Mutating a nanobody against a PqqD family protein

The target is a PqqD family protein from unclassified Caldilineaceae, possibly a single domain of it: MASKPKIHLATRVQQSPNPIATSPVDEDLMMFSQERNSYFALKGPARAIWERIAQPIVVEQLCEELTAEFDDVDIDECQRDVIAFLTELQDEGLIRLID

The starting nanobody, numbered sequentially along the chain rather than by an antibody scheme, is: QVQLVESGGGSVQAGGSLRLSCAASGSTSSVRTYGWFRQAPGKEREGVAALMTLGSTTYYANSVKGRFTVSLDNAKNTVYLQMNSLKPEDTALYYCAAVVSFLIDPLDPGEYAYWGQGTQVTVSA

The predicted pose of the binder on its target:
């Protein structure tokens, strides 16, 4: 199987057009993976990332917006964690890379 | 490989407090979520609290909300569980766990790959 392209700061990302079942529960956004037949919960920064990538955005800009929203965030740690999170979403087919 | 060593367990009277520590070593930069779990005799292991490193996001079982606080000291690679207002039903063997993923049910023990040996907490009436 072909490997997926790596995500980096200049990459532009957006939610996949394929629908995923989501349900807001209190502070959590519950998401159902049909492939794994299981749920994950997004809240706080993870939920903010998901919501902001409803429209195309460059990873570096996404990180800048997150550091402006959340205090005392080291930019290098933020970029590393965001890339890791987006990579997991990519592996689940939940996001796509935009030219 | 990630190794986890819990400490801080002990005996305390109801209403008291304890602070558990979990020292992580090895490939700790790959860990995305830490969890605290507990198992009382004759019961299944259950999720207590979890912390995802993305923004230090925390999750709590309803039975411990407002009484327990999970935190992470990145410089020491140590996860803490502050347990206040302890009740006899909190008596259990407490485990620290870790996994290299954000896309999980954070209070589900089946999601976690690395486990500590456990530390006993006993709360007297």
């Amino acid at each position: 199987m072909a490997s997926k392209p790596k995500i980096h700061l200049a990459t532009r990302v957006q939610q996949s057009p394929n629908p995923i079942a989501t349900s807001p529960v209190d502070e959590d956004l519950m998401m159902f993976s049909q492939e794994r037949n299981s749920y994950f919960a997004l809240k706080g920064p993870a939920r903010a990332i998901w919501e902001r990538i409803a429209q195309p955005i460059v990873v570096e800009q996404l990180c800048e917006e997150l550091t402006a929203e959340f205090d005392d965030v080291d930019i290098d740690e933020c970029q590393r964690d965001v890339i890791a999170f987006l990579t997991e979403l990519q592996d689940e087919g939940l996001i796509r890379l935009i030219d | 490989q990630v190794q986890l060593v819990e400490s801080g367990g002990g005996s305390v009277q109801a209403g008291g407090s304890l602070r558990l520590s979990c020292a992580a070593s090895g490939s700790t930069s790959s860990v995305r979520t830490y969890g605290w779990f507990r198992q009382a005799p004759g019961k299944e292991r259950e999720g207590v609290a979890a912390l995802m490193t993305l923004g230090s996001t925390t999750y709590y079982a309803n039975s411990v909300k407002g009484r327990f606080t999970v935190s992470l000291d990145n410089a020491k690679n140590t996860v803490y569980l502050q347990m206040n207002s302890l009740k006899p039903e909190d008596t259990a063997l407490y485990y620290c766990a870790a996994v290299v993923s954000f896309l999980i049910d954070p209070l589900d023990p089946g999601e976690y790959a690395y486990w500590g040996q456990g530390t006993q907490v006993t709360v007297s009436a």

Every structure and outcome here is computed, and none has been measured in an experiment.

The first trial is Leu54Tyr+Asp105Phe. The binder's Leu54, in CDR2, rests on a helical patch of the target formed by Ala46, Ile49, Asp81 and Phe85, while Asp105, in CDR3, only grazes the target's Tyr39. The variant comes out far behind the starting design in the prediction, and the nanobody shifts position. Tyr54 now lies against the target's Pro45 and Val73 and hydrogen bonds to Asp81, and Phe105 meets Ser33, Arg36, Phe40 and Glu92. The binder's Arg32 gains a salt bridge to Glu77 but comes close to the like-charged Arg80. Meanwhile CDR3 loses backbone hydrogen bonds from Phe102 to the target's Glu88 and from Leu103 to its Arg36. The new contacts seem a poor exchange for the old, though neither mutation can be blamed alone.

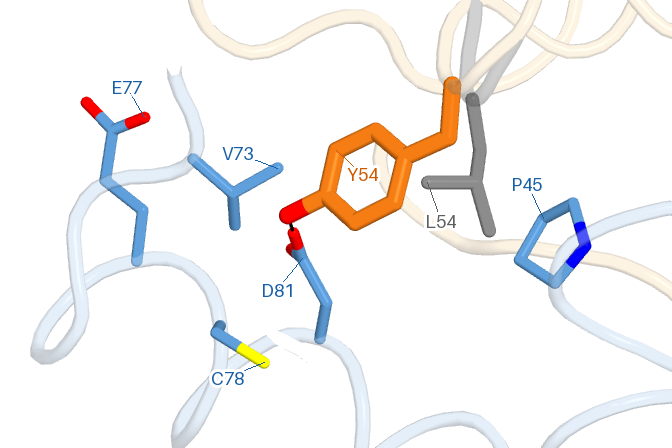
Leu54Tyr with target Pro45, Val73 and Asp81, the old binder laid onto the new pose, showing the old side chain in gray, the new one in orange and target residues in blue. Throughout, dashed lines are the polar contacts of just the one model drawn; the description keeps to bonds found in a majority of the models.

Trial 2 makes Phe102Pro in CDR3. The phenylalanine lies against Phe85 and Glu88 on a target helix, and its backbone hydrogen bonds to Glu88. This variant scores far below the starting design and cannot be placed reliably on the target. Proline removes the aromatic ring, has no backbone NH to donate and restricts the loop's shape, any of which could undo this contact.

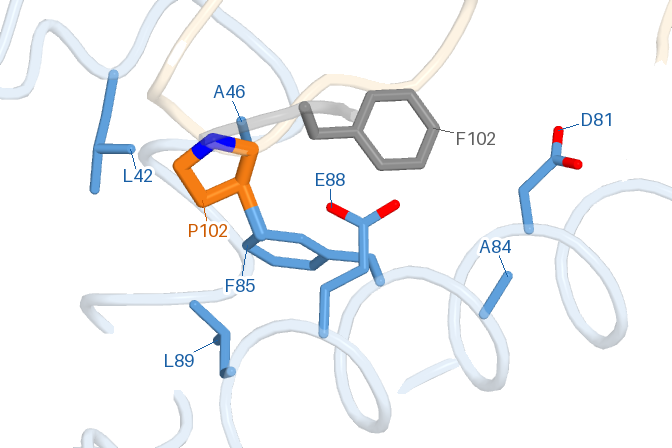
Phe102Pro near target Ala84, Phe85 and Glu88.

In trial 3 the mutation is Tyr59Trp, at a CDR2 residue that leans on Lys43 in a target loop. By the score, it is far inferior to the starting design, and its binding mode is uncertain. The larger ring may be hard to accommodate in this version of the binder, but there are no dependable contacts to confirm that.

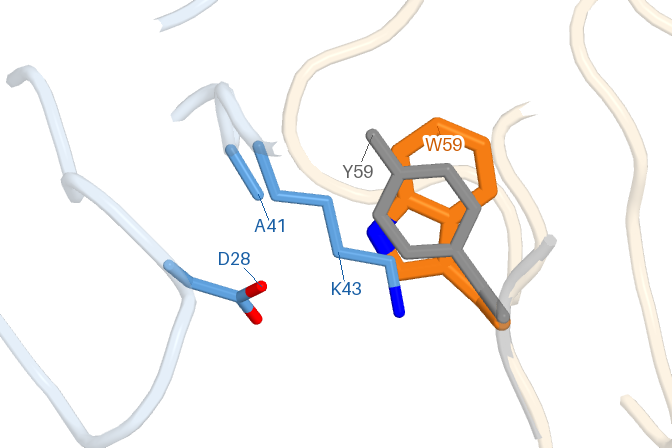
Tyr59Trp overlaid on the earlier pose, with target Asp28, Ala41 and Lys43.

Trial 4 tests Glu111Gln in CDR3, where the glutamate has no lasting contact with the target. The variant comes out ahead in the prediction and becomes the best design so far. Gln111 hydrogen bonds to the backbone of Tyr39, in a target strand, although the backbone bond from the binder's Leu103 to Glu88 is lost. Glutamine is about the size of glutamate but can donate a hydrogen bond, which probably explains the new contact. Shedding a negative charge may also help against this acidic target.

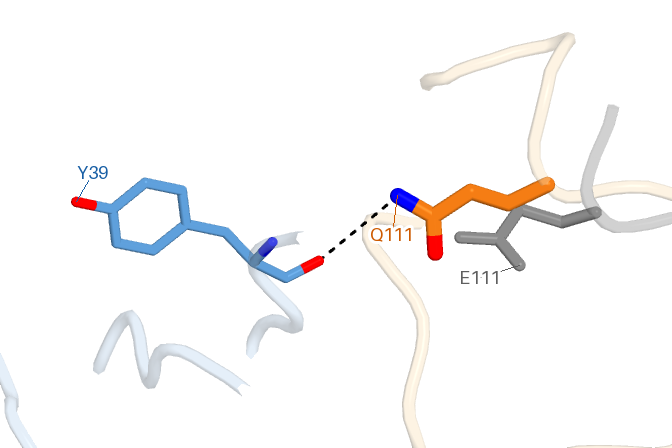
Glu111Gln beside target Tyr39.

With Gln111 in place, trial 5 makes Leu103Tyr. This CDR3 leucine nestles between the target's strand residue Phe40 and its helix residues Phe85, Glu88 and Leu89, with a backbone hydrogen bond to Arg36. The result scores far below the best design so far, and the prediction settles on no trustworthy complex. A likely reason is that this largely hydrophobic site suits a branched aliphatic side chain better than a long, flat ring.

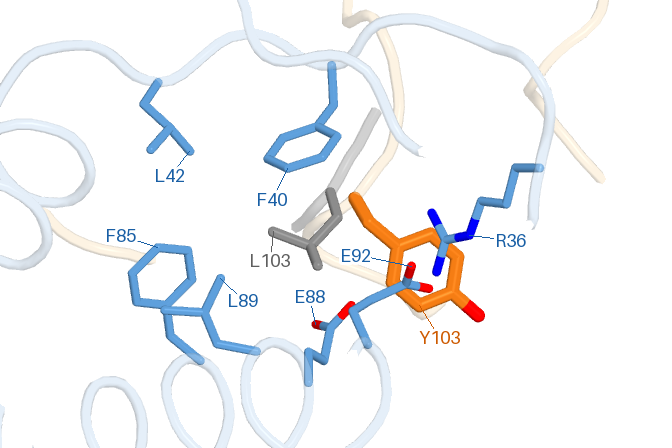
Leu103Tyr overlaid on the earlier pose, among target Phe40, Phe85, Glu88 and Leu89.

Trial 6 is Thr53Val, at a CDR2 position that just brushes the target's Asp81. It comes out far behind the best design so far in the prediction, with no reliable placement. Valine has nearly the shape of threonine, with a methyl group in place of the hydroxyl, and the faint target contact does not explain so large an effect.

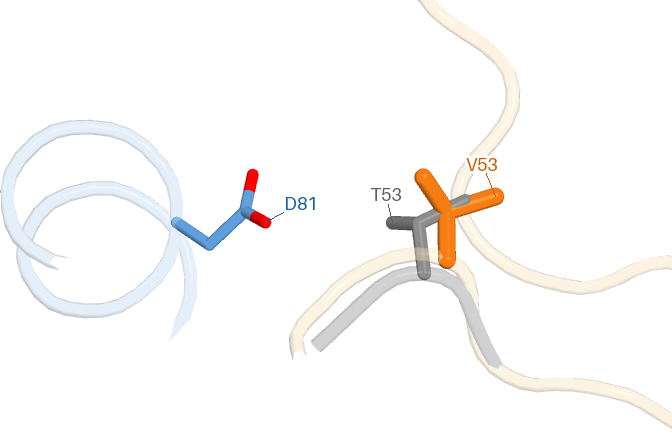
Thr53Val overlaid on the earlier pose, near target Asp81.

Trial 7 combines Thr53Leu+Leu107Phe. The binder's Thr53 again has only its light touch on Asp81, and Leu107, in CDR3, makes no consistent target contact. The pair is superior by the score, so both mutations join Gln111 in the best design so far. Leu53 still only skims Asp81 and Phe107 has no stable partner on the target, but the binder's Phe102 now also reaches Ala84. The benefit may be indirect, through the way the loops are supported, and it cannot be assigned to either mutation.

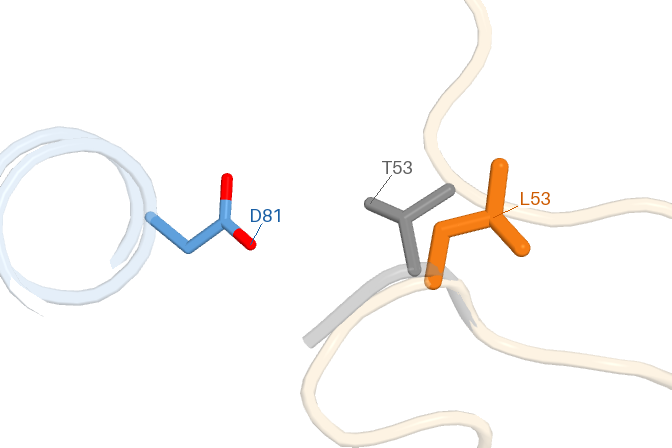
Thr53Leu near target Asp81.

Trial 8 makes Tyr59Trp again, now in a binder carrying Leu53, Phe107 and Gln111. The tyrosine's contact is still with the target's Lys43. This time the variant scores above the best design so far and replaces it. Trp59 keeps Lys43, extends over the strand residues Asp28 and Ala41, and hydrogen bonds to Asp28, while the binder's Leu54 gives up its contact with Ile49. The indole plausibly helps by covering more surface and offering an NH to the aspartate. Since the same mutation does badly in trial 3, its value evidently depends on the rest of the binder.

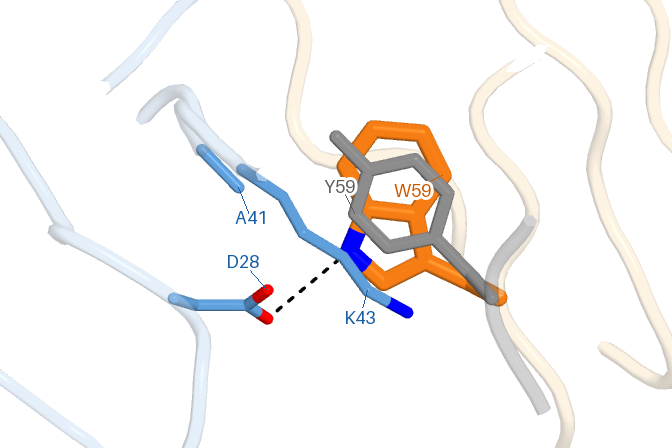
Tyr59Trp with target Asp28, Ala41 and Lys43.

Trial 9 introduces Leu103Trp. In the current design, Leu103 touches the target's Phe40, Phe85, Glu88, Leu89 and Glu92, and its backbone bonds to both Arg36 and, once more, Glu88. The variant is far inferior by the score to the best design so far. Trp103 reaches new target residues, Met31, Leu42 and Leu94, but loses Phe85 and the bond to Arg36. Elsewhere the binder's Leu54 picks up Pro45, its Arg32 loses a salt bridge to Glu88, and Trp59 no longer rests against Asp28. The bulky ring seems to fit only by disturbing the surrounding interface, so touching more residues need not mean fitting better.

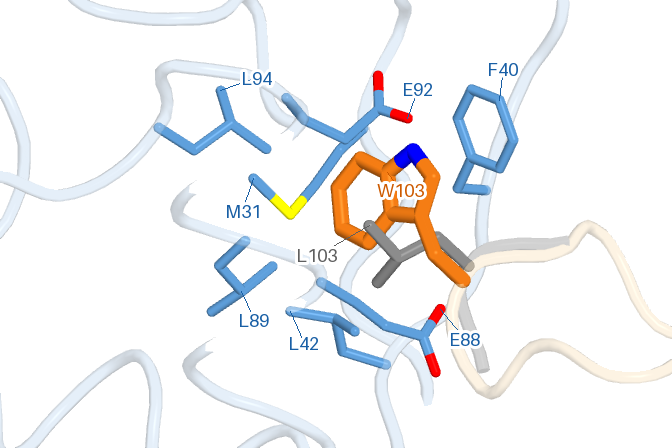
Leu103Trp among target Met31, Phe40, Leu42, Leu89 and Leu94.

Trial 10 adds a methyl group to CDR2 with Gly55Ala, where the glycine makes glancing contact with Pro45 in a target helix. The variant scores about level with the best design so far, which is retained with its glycine. Ala55 does settle against Pro45, so there appears to be room for it, but this small contact brings no clear gain.

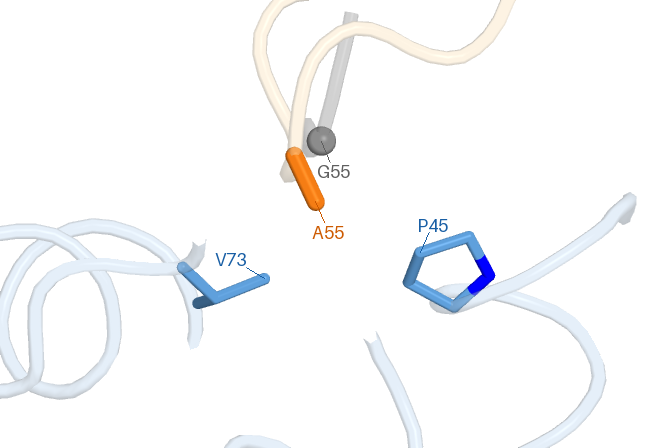
Gly55Ala near target Pro45 and Val73.

Trial 11 is Ser101Asp, replacing a CDR3 serine that hydrogen bonds to the target's Glu88. In the prediction it comes out far behind the best design so far, and its position on the target is unresolved. Serine's hydroxyl can donate a hydrogen bond to a carboxylate. Aspartate normally cannot, and it would probably repel Glu88 as well.

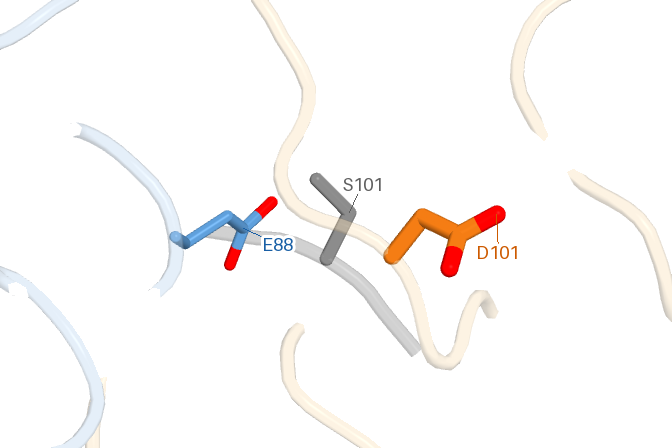
Ser101Asp overlaid on the earlier pose, beside target Glu88.

Trial 12 pairs Arg32Tyr+Asp105Thr. The binder's Arg32, in CDR1, forms the salt bridge with Glu88, and Asp105 now makes a backbone-to-backbone hydrogen bond with the target's Tyr39. Together the mutations score far below the best design so far and yield no dependable complex. Losing the positive charge beside Glu88 is a plausible cause, but threonine could also alter the CDR3 backbone, and this trial cannot separate the two.

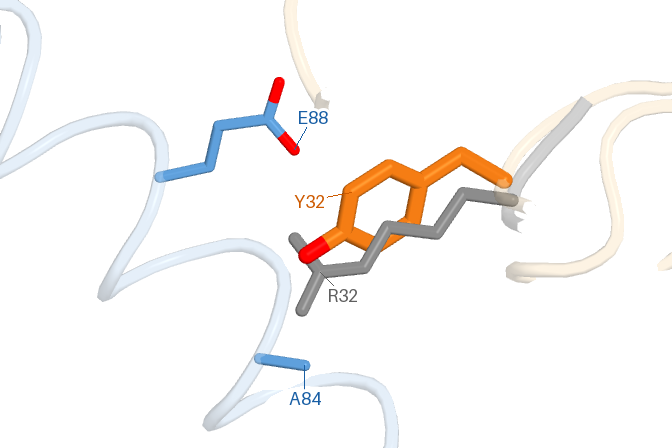
Arg32Tyr overlaid on the earlier pose, with target Ala84 and Glu88.

In trial 13, Leu54Glu changes the CDR2 leucine that sits on the target's Ala46, Asp81 and Phe85. The variant is far inferior by the score to the best design so far, with an uncertain binding mode. Glutamate would bring a negative charge onto a mostly nonpolar patch and next to Asp81, probably trading good packing for repulsion.

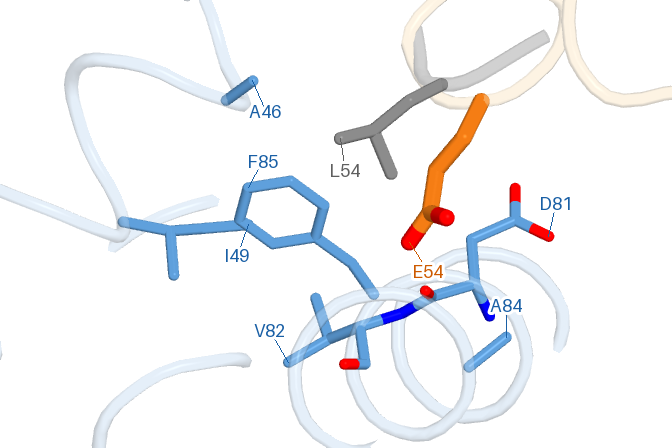
Leu54Glu overlaid on the earlier pose, near target Ala46, Asp81 and Phe85.

Trial 14 makes Leu53Asn, at the binder residue that only skims the target's Asp81. It comes out far behind the best design so far in the prediction and cannot be placed with confidence. Target contacts again offer little explanation. Both valine and asparagine fare badly here, while threonine and leucine occur in well-defined complexes, so polarity alone is not the answer, and an effect on the shape of CDR2 is only a guess.

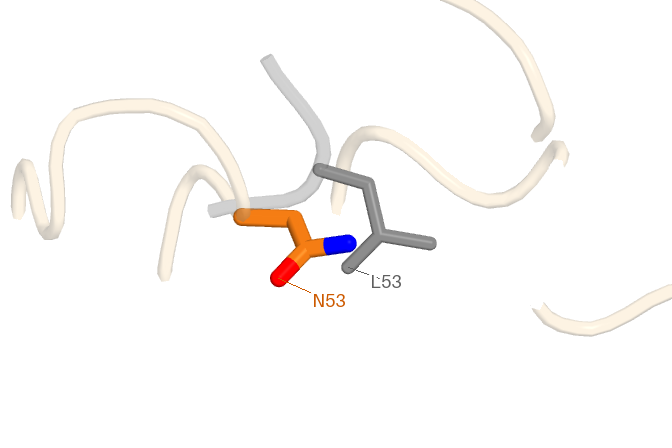
Leu53Asn, with no target residue close enough to be drawn.

Trial 15 is Leu54Ser+Leu103Phe. The binder's Leu54 covers Ala46, Asp81 and Phe85, and Leu103 occupies the site lined by Phe40, Phe85, Glu88, Leu89 and Glu92. The variant scores far below the best design so far, and no convincing arrangement emerges. Serine would leave much of the first patch uncovered, and phenylalanine puts another ring where tyrosine and tryptophan do poorly. Either or both could be responsible.

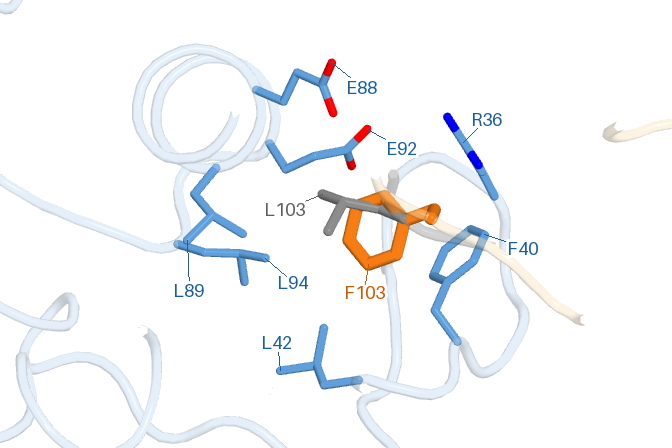
Leu103Phe near target Phe40, Leu42, Leu89 and Glu92.

Trial 16 makes Ser30Arg+Trp59Tyr. The binder's Ser30, in CDR1, has no persistent target contact, whereas Trp59 touches Asp28, Ala41 and Lys43 and hydrogen bonds to Asp28. By the score, the pair is inferior to the best design so far. Arg30 finds no steady partner, and Tyr59 keeps only Lys43. The lost tryptophan contacts are the likely cause, in agreement with trial 8, although Arg30 may contribute.

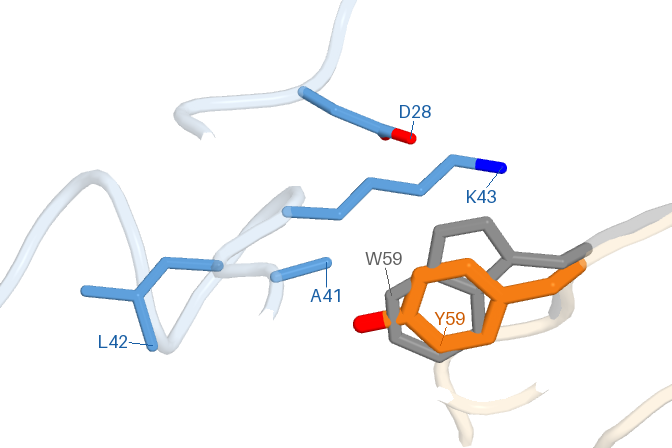
Trp59Tyr with target Asp28, Ala41 and Lys43.

The best design overall is the one from trial 8, carrying Thr53Leu+Tyr59Trp+Leu107Phe+Glu111Gln. It scores far above the starting design, and its interface is predicted with confidence. Its sequence is: QVQLVESGGGSVQAGGSLRLSCAASGSTSSVRTYGWFRQAPGKEREGVAALMLLGSTTWYANSVKGRFTVSLDNAKNTVYLQMNSLKPEDTALYYCAAVVSFLIDPFDPGQYAYWGQGTQVTVSA

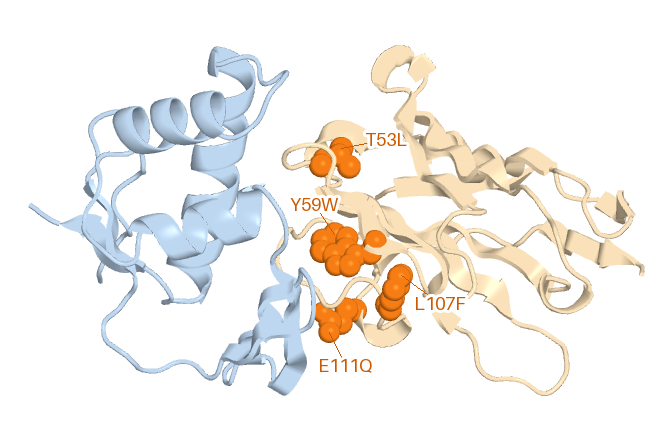
The whole final complex, with the target in pale blue, the binder in pale orange and the side chains that differ from the start as orange spheres.

On this target, the predictions favor a binder that covers the helical surface around Phe85 with well-fitted hydrophobic side chains: leucine at binder position 54, phenylalanine at 102 and leucine at 103. They also favor complementing the target's Glu88 with a small hydrogen bond donor at 101, backbone bonds from 102 and 103, and probably a positive charge at 32. Along the target's strands, the modelled binder uses the backbones of Ile104 and Asp105 to pair with Ala41 and Tyr39, and it benefits from a neutral amide at 111. Its Thr57 and Thr58 meet the target's Lys43, and tryptophan at 59 extends that contact to Asp28 and Ala41, though it is favored only with Leu53, Phe107 and Gln111 already present.

The predictions disfavor acidic side chains at binder positions 54 and 101, proline at 102, aromatic rings at 103, and valine or asparagine at 53. Position 53 is sensitive despite its slight contact with the target, so a residue that looks peripheral should not be assumed free to change.